Residue replacements in a minibinder against a bacterial TetR family regulator

The target was a bacterial transcriptional regulator of the TetR family.

Target sequence: MPEDSVEHAVGDGLLLLHEDFRNPVLRARGAAWGTVLARALGRPLHADEAEGVRLGCQLARVWQGALVWWAFTREGAPRVALKTALEDWLRTAGY

Starting binder sequence: SEEVSQEERLALLKFFIEKAGQEISDLEGLQKFFQEIALFFLNTPESRKKLREIMETEEFKKFVREN

Here is the predicted structure of the unmutated complex.
Amino acid sequence: MPEDSVEHAVGDGLLLLHEDFRNPVLRARGAAWGTVLARALGRPLHADEAEGVRLGCQLARVWQGALVWWAFTREGAPRVALKTALEDWLRTAGY
Amino acid sequence: SEEVSQEERLALLKFFIEKAGQEISDLEGLQKFFQEIALFFLNTPESRKKLREIMETEEFKKFVREN
Repeated sequence: MPEDSVEHAVGDGLLLLHEDFRNPVLRARGAAWGTVLARALGRPLHADEAEGVRLGCQLARVWQGALVWWAFTREGAPRVALKTALEDWLRTAGY
Repeated sequence: SEEVSQEERLALLKFFIEKAGQEISDLEGLQKFFQEIALFFLNTPESRKKLREIMETEEFKKFVREN
């Protein structure tokens, strides 16, 4: 593999998250940070905090899933794959 | 300028998603963008001020008119 290909793979968010998963301290920090992000993402989605967190978690998972799927297929631009997935989720969820 | 309504937050979220579809070309940028969106919605005085500044831009106003 060319060194540029390795740098692109290391630069992908999936590879960085993989290292976080293997280290218990980083994994715990990532989980705490993920909770903060989901709560924040829920605020535009719902006024009730508990429902907001639930919806924010869904949006965050759609985000990560879209990037993961694009990384496997490499079809089209990743920004389009992400935008499409997020807009589809918003529509399906009633937004 | 202290309060950002639920409806305004939703419009801003949709706007940020639109910008990502237009501007960001690699996975690292898209991951950072996710975190940046979430930071805008932490509901701190600083984040609310930033959202208000974005809502004053012609780019955001045009987005709202068209959507």

All structures and effects on binding described here were predicted by computer, and none was measured.

The first mutant carried Phe41Leu in the binder's second helix, and the modelled interface deteriorated. Phe41 had rested against target Ala40 and Pro44, with a backbone hydrogen bond to Arg43. Leucine met target Arg39 and Ala40 instead, the binder shifted, and its Leu30 lost target Leu67, Pro78 and Arg79. The larger ring may have helped seat the binder. The starting design remained the running best.

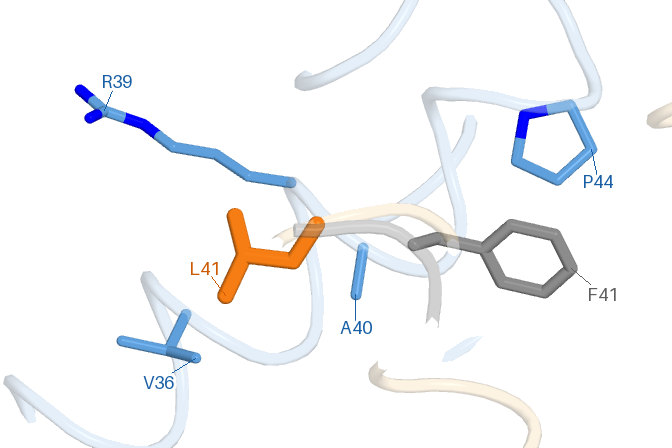
Phe41Leu, with the old side chain in gray, the new one in orange, and target Val36, Arg39, Ala40 and Pro44 in blue. Each close-up shows one of several predicted models, with close polar atoms joined by dashes; a bond that most other predictions lack is treated as absent in the text.

With Leu10Met and Glu23Phe together in the binder's first helix, the modelled interface deteriorated. Methionine kept leucine's contact with target Tyr95 and added Leu45, while position 23 had no consistent partner before or after. Farther away, binder Leu30 lost target Pro78. The effects of the two replacements could not be separated.

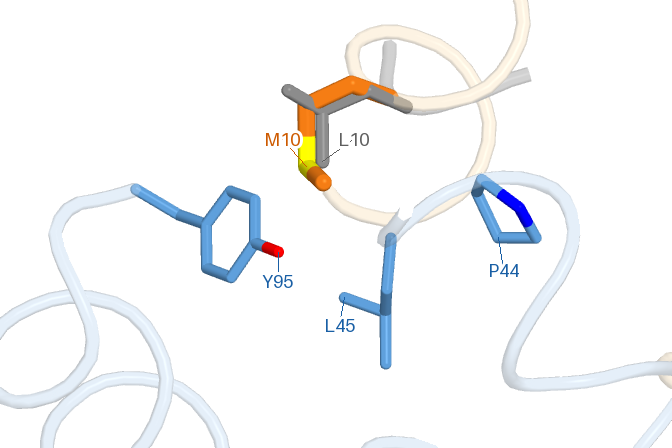
Leu10Met beside target Pro44, Leu45 and Tyr95.

Gln6Glu, in the first helix, made the modelled interface deteriorate sharply. Gln6 had hydrogen bonded to the backbone of target Pro44 and leaned on His46, whereas the mutant could not be placed reliably. Glutamate has nearly the same shape but is charged and cannot donate a hydrogen bond, which suggests that the amide mattered.

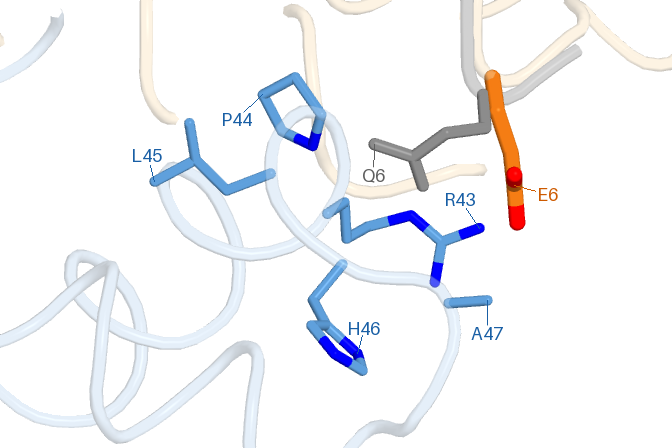
Gln6Glu with the target stretch from Arg43 to Ala47.

Combining Leu13Ile and Phe33Met caused a large deterioration of the modelled interface. Binder Leu13 had sat against target Pro44, and binder Phe33 had only grazed target Trp63. No dependable binding arrangement emerged afterwards. Isoleucine branches closer to the backbone and may have fitted poorly, though the loss of the aromatic ring could also have contributed.

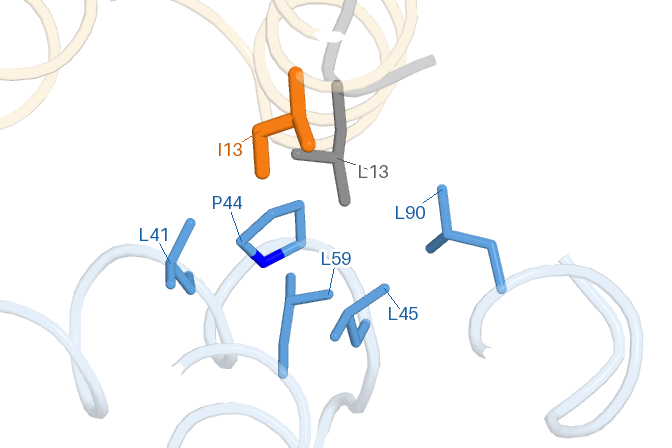
Leu13Ile among target Leu41, Pro44, Leu45, Leu59 and Leu90.

Leu27Tyr, in the second helix, left the modelled interface essentially unchanged. Both side chains lay against target Leu67 and Trp70, so this hydrophobic patch apparently accepted a ring without rewarding it. Leucine stayed.

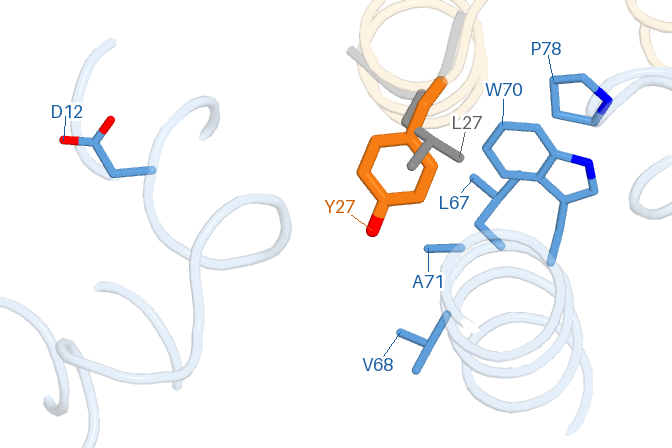
Leu27Tyr near target Leu67, Trp70 and Pro78.

The modelled interface deteriorated severely with Leu13Lys and Gln31His. Binder Leu13 had contacted target Pro44, while binder Gln31 had merely brushed target Trp63, Gln64 and Leu67. The mutant had no trustworthy placement. A charge in the nonpolar surroundings of position 13 was a plausible cause, but lysine was not tried alone.

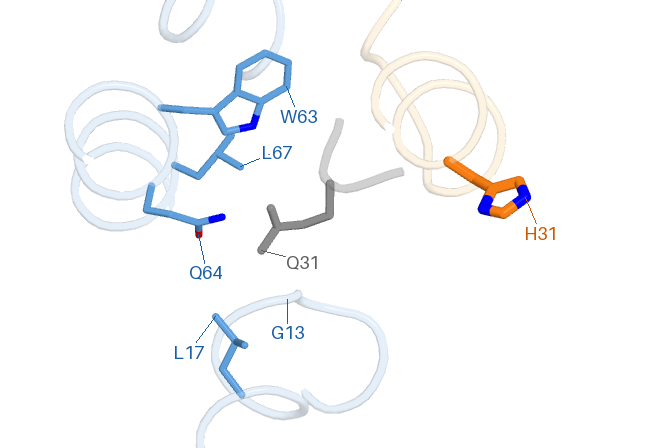
Gln31His, overlaid on the earlier design's pose, with target Trp63, Gln64 and Leu67.

Leu42Ala, in the loop after the second helix, improved the modelled interface. Leucine had skimmed target Val36, Ala40 and Arg43, and alanine skimmed only Arg43. Elsewhere, binder Leu27, Phe33 and Phe34 gained target Ala9, Leu82 and Trp33 respectively, while binder Leu30 lost target Pro78, Arg79 and Leu82. Trimming a bulky side chain at the edge may have let the helix settle differently. This mutant became the running best.

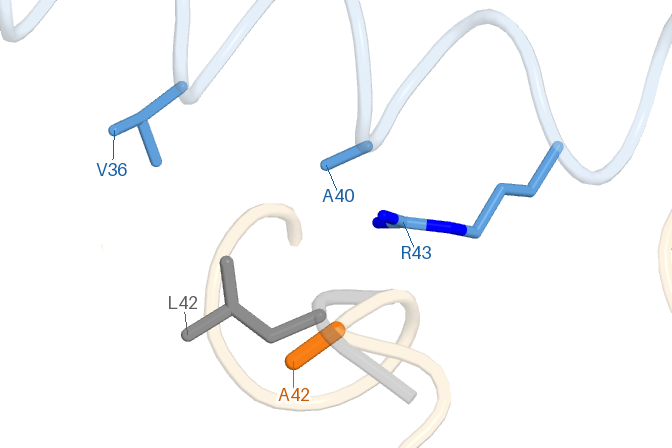
Leu42Ala next to target Val36, Ala40 and Arg43.

On that background, Arg9Tyr and Phe34Gln together improved the modelled interface. Tyr9 lay against target Arg43 and Pro44 as arginine had, possibly relieving repulsion between positive charges. Gln34 kept target Leu37 and Trp63 but lost Trp33. Binder Gln6 gained hydrogen bonds to the side chain and backbone of target Arg43 and a contact with Ala47, while binder Phe41 lost its backbone bond to that arginine. Neither replacement could be credited alone, and both entered the running best.

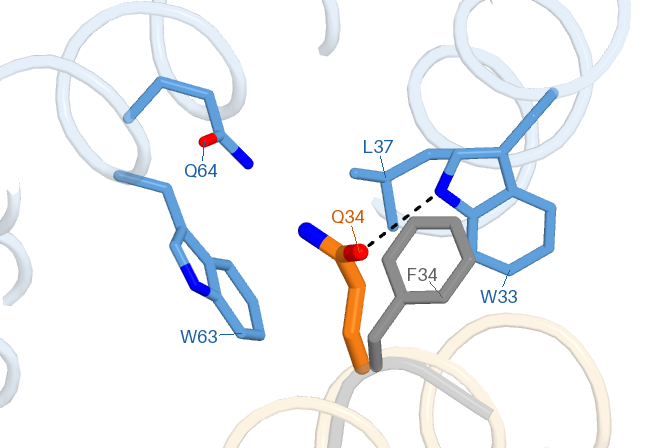
Phe34Gln with target Trp33, Leu37, Trp63 and Gln64.

When Asp26Val was introduced in the loop before the second helix, the modelled interface deteriorated. Aspartate had hardly reached target Val6, whereas valine nestled against target Leu67, Pro78 and Leu82. Other packing appeared too, but binder Gln6 lost its hydrogen bonds to target Arg43 and its contact with Ala47. The new hydrophobic contacts may have come at the expense of the overall fit.

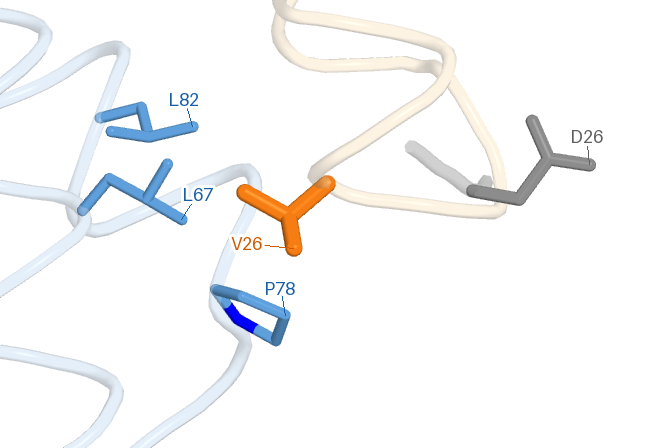
Asp26Val, with the old binder overlaid on the new pose, beside target Leu67, Pro78 and Leu82.

Ile17His with Gln34Arg brought a steep deterioration of the modelled interface. Binder Ile17 had rested on target Lys83 and Leu86, and binder Gln34 on target Leu37 and Trp63, but the mutant's position was uncertain. Either a polar ring or a long charged side chain could have suited these largely nonpolar contacts poorly.

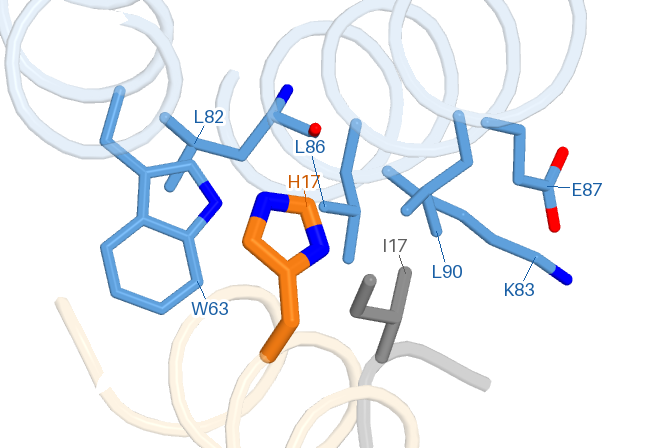
Ile17His among target Leu82, Lys83, Leu86 and Glu87.

The modelled interface improved with Gly21Asn, late in the first helix. Glycine had only marginal contact with target Arg79 and Lys83, whereas asparagine made a backbone hydrogen bond to the former and pressed against the latter. Binder Leu10 gained target Pro44, and binder Gln6 traded its links to target Arg43 and Ala47 for packing against Pro44 and Leu45. The added side chain probably filled unused space, and it was carried into the running best.

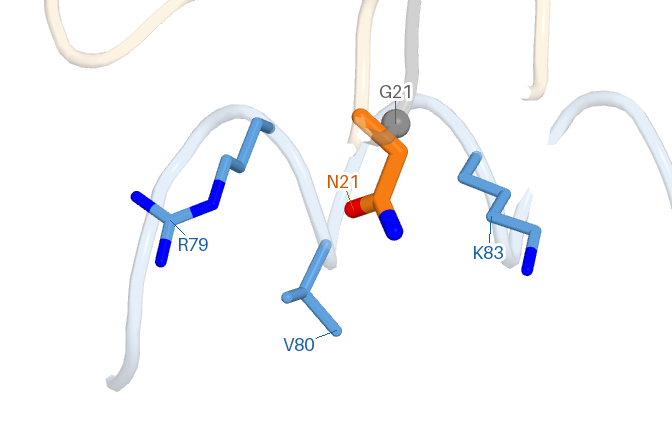
Gly21Asn beside target Arg79, Val80 and Lys83.

Leu30Val, in the second helix, made the modelled interface deteriorate greatly. Leucine had spanned target Leu67, Pro78 and Arg79, but valine reached only Leu67. Although binder Ile24 picked up packing and a backbone hydrogen bond with target Arg79, this apparently could not make up for the shorter side chain.

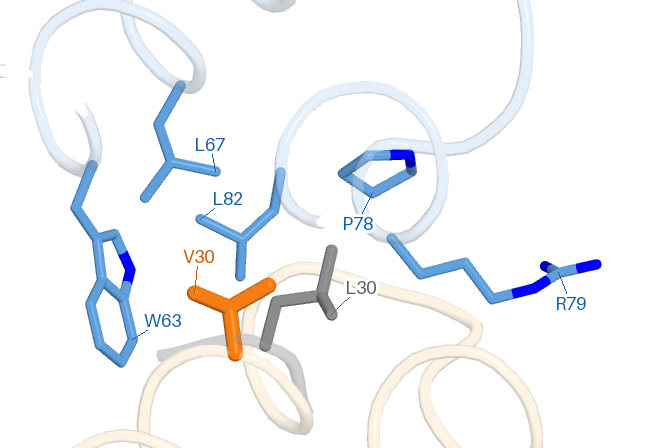
Leu30Val with target Trp63, Leu67, Pro78, Arg79 and Leu82.

After Ile24Tyr, in the loop between the first two helices, the modelled interface held steady. Both residues made only glancing contact with target Arg79, and binder Ile37 lost target Trp63 at no evident cost. The replacement was not kept.

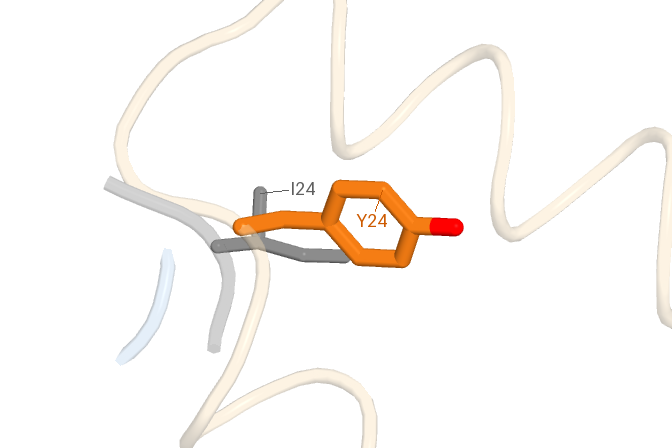
Ile24Tyr, with no target residue close enough to be drawn.

Ile24Leu, at the same position, caused the modelled interface to deteriorate. Leucine likewise scarcely met target Arg79. Binder Leu30 lost target Leu67, while binder Ile17 and Ile37 gained target Glu87 and Leu41 respectively. The local contacts did not explain why leucine fared worse than tyrosine.

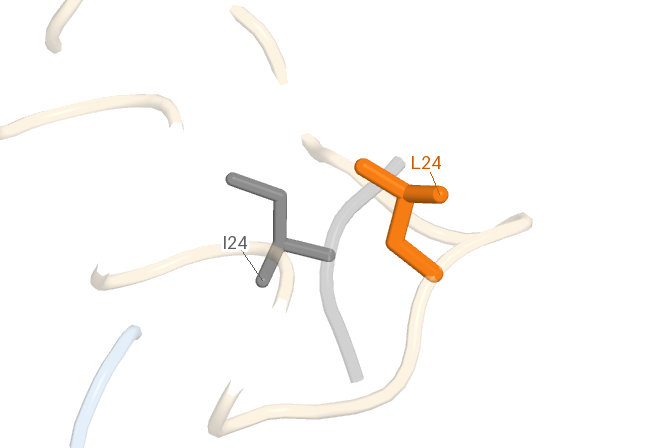
Ile24Leu, with the old binder overlaid on the new pose and no target residue near enough to be drawn.

Pairing the reversion Asn21Gly with Phe41Leu led to a deterioration of the modelled interface. Glycine kept the backbone bond to target Arg79 but gave up Lys83, and binder Leu10 lost target Pro44. Leucine at binder position 41 retained the ring's partners this time. Both replacements may have contributed, since each residue had been the less favored option in an earlier single comparison.

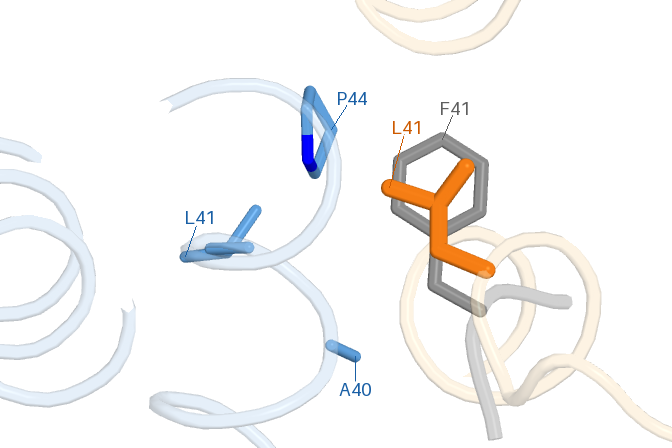
Binder Phe41Leu against target Ala40, Leu41 and Pro44.

With Leu13Glu alone, the modelled interface deteriorated drastically. Leucine had touched target Pro44, in a neighborhood of target leucines, and the mutant yielded no credible complex. Burying a carboxylate there was probably costly. Together with the isoleucine and lysine double mutants, this suggested a need for both the nonpolar character and the shape of leucine.

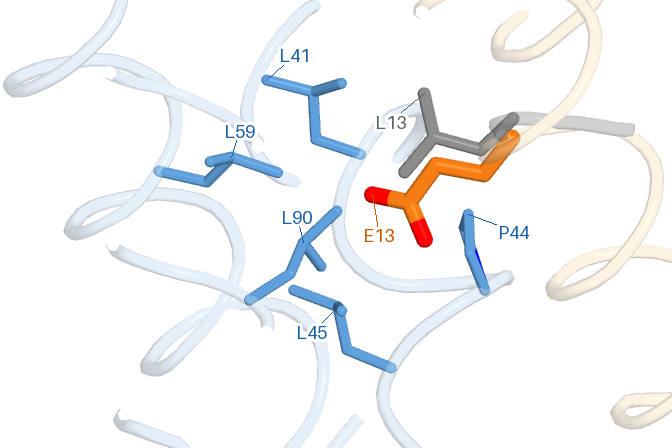
Leu13Glu, overlaid on the earlier design's pose, with target Leu41, Pro44, Leu45, Leu59 and Leu90.

The modelled interface deteriorated on introducing Gln34Lys. In the running best, glutamine touched target Trp33, Leu37 and Trp63, of which lysine kept only Trp63. Binder Gln6 swung back from target Pro44 and Leu45 toward Arg43, and binder Leu10 lost target Pro44. This patch had accommodated phenylalanine and glutamine but seemed to disfavor positive charge, consistent with the arginine double mutant.

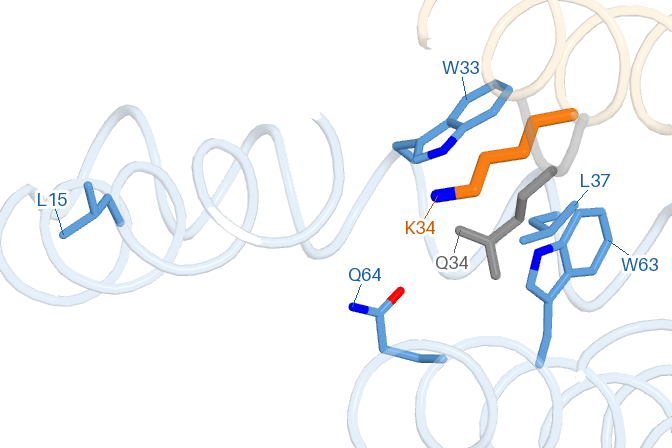
Gln34Lys near target Trp33, Leu37, Trp63 and Gln64.

Asn21Gly together with Leu27Val made no appreciable difference to the modelled interface. Glycine again lost target Lys83, but valine touched target Asp12, Trp70 and Pro78 as well as leucine's partner, Leu67. Binder Gln31 gained a hydrogen bond to target Gln64, while binder Phe33 lost target Trp63 and Leu82. Gains and losses may have cancelled, and the running best was retained.

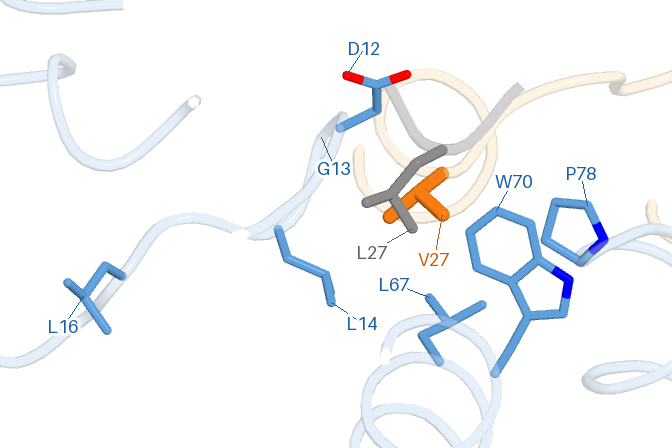
Leu27Val with target Asp12, Leu67, Trp70 and Pro78.

Leu10Phe produced a large deterioration of the modelled interface. The ring kept leucine's contact with target Tyr95 but exchanged Pro44 for Leu45, and binder Leu30 lost target Arg79. Methionine had also reached target Leu45 while a distant contact disappeared, so longer side chains here may have nudged the whole binder. These modest contact changes did not fully explain the size of the effect.

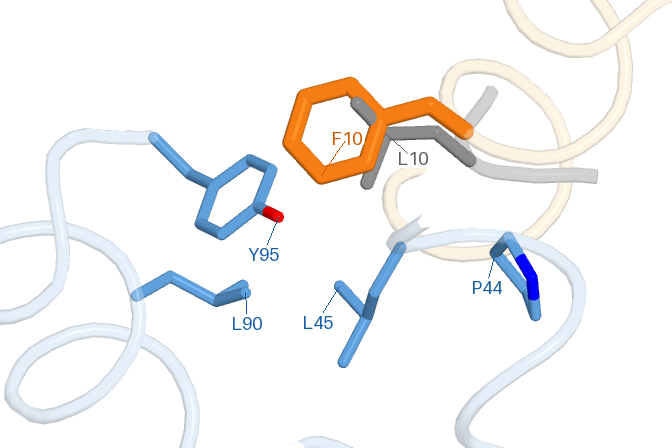
Leu10Phe among target Pro44, Leu45, Leu90 and Tyr95.

The best design overall carried Arg9Tyr, Gly21Asn, Phe34Gln and Leu42Ala. Its modelled interface was greatly improved over the start and was predicted with confidence.

Final binder sequence: SEEVSQEEYLALLKFFIEKANQEISDLEGLQKFQQEIALFFANTPESRKKLREIMETEEFKKFVREN

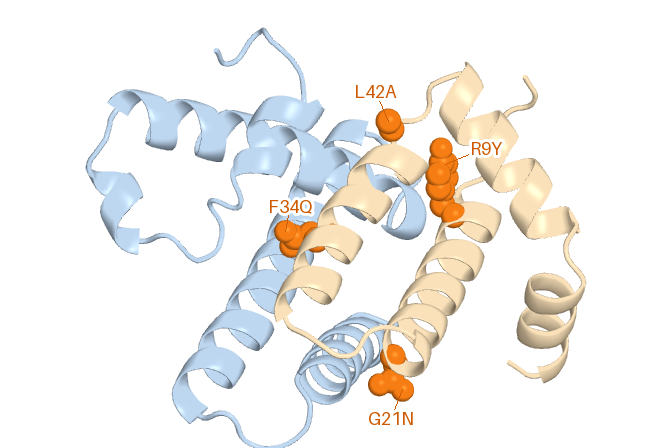
The whole final complex, with the target in pale blue, the binder in pale orange and the side chains that differ from the start as orange spheres.

On the binder's first helix, the predictions favored Gln6 as a hydrogen bond donor to the backbone of target Pro44, with leucines at positions 10 and 13 packed around the same proline. Farther along, they favored Asn21 over glycine beside target Arg79 and Lys83. Binder Ile17 lay against target Lys83 and Leu86, and binder Glu18 formed a salt bridge with that lysine, though neither was probed alone.

On the second helix, the predictions favored the reach of Leu30 across target Leu67, Pro78 and Arg79, and the ring of Phe41 over target Ala40 and Pro44, followed by a small residue at binder position 42. The uncharged binder residues Tyr9 and Gln34 were favored as a pair, and position 27 tolerated other hydrophobic side chains. The predictions argued against charge at binder positions 6, 13 and 34, extra bulk at 10, smaller side chains at 30 and 41, and leucine at 24 or valine at 26 in the connecting loop.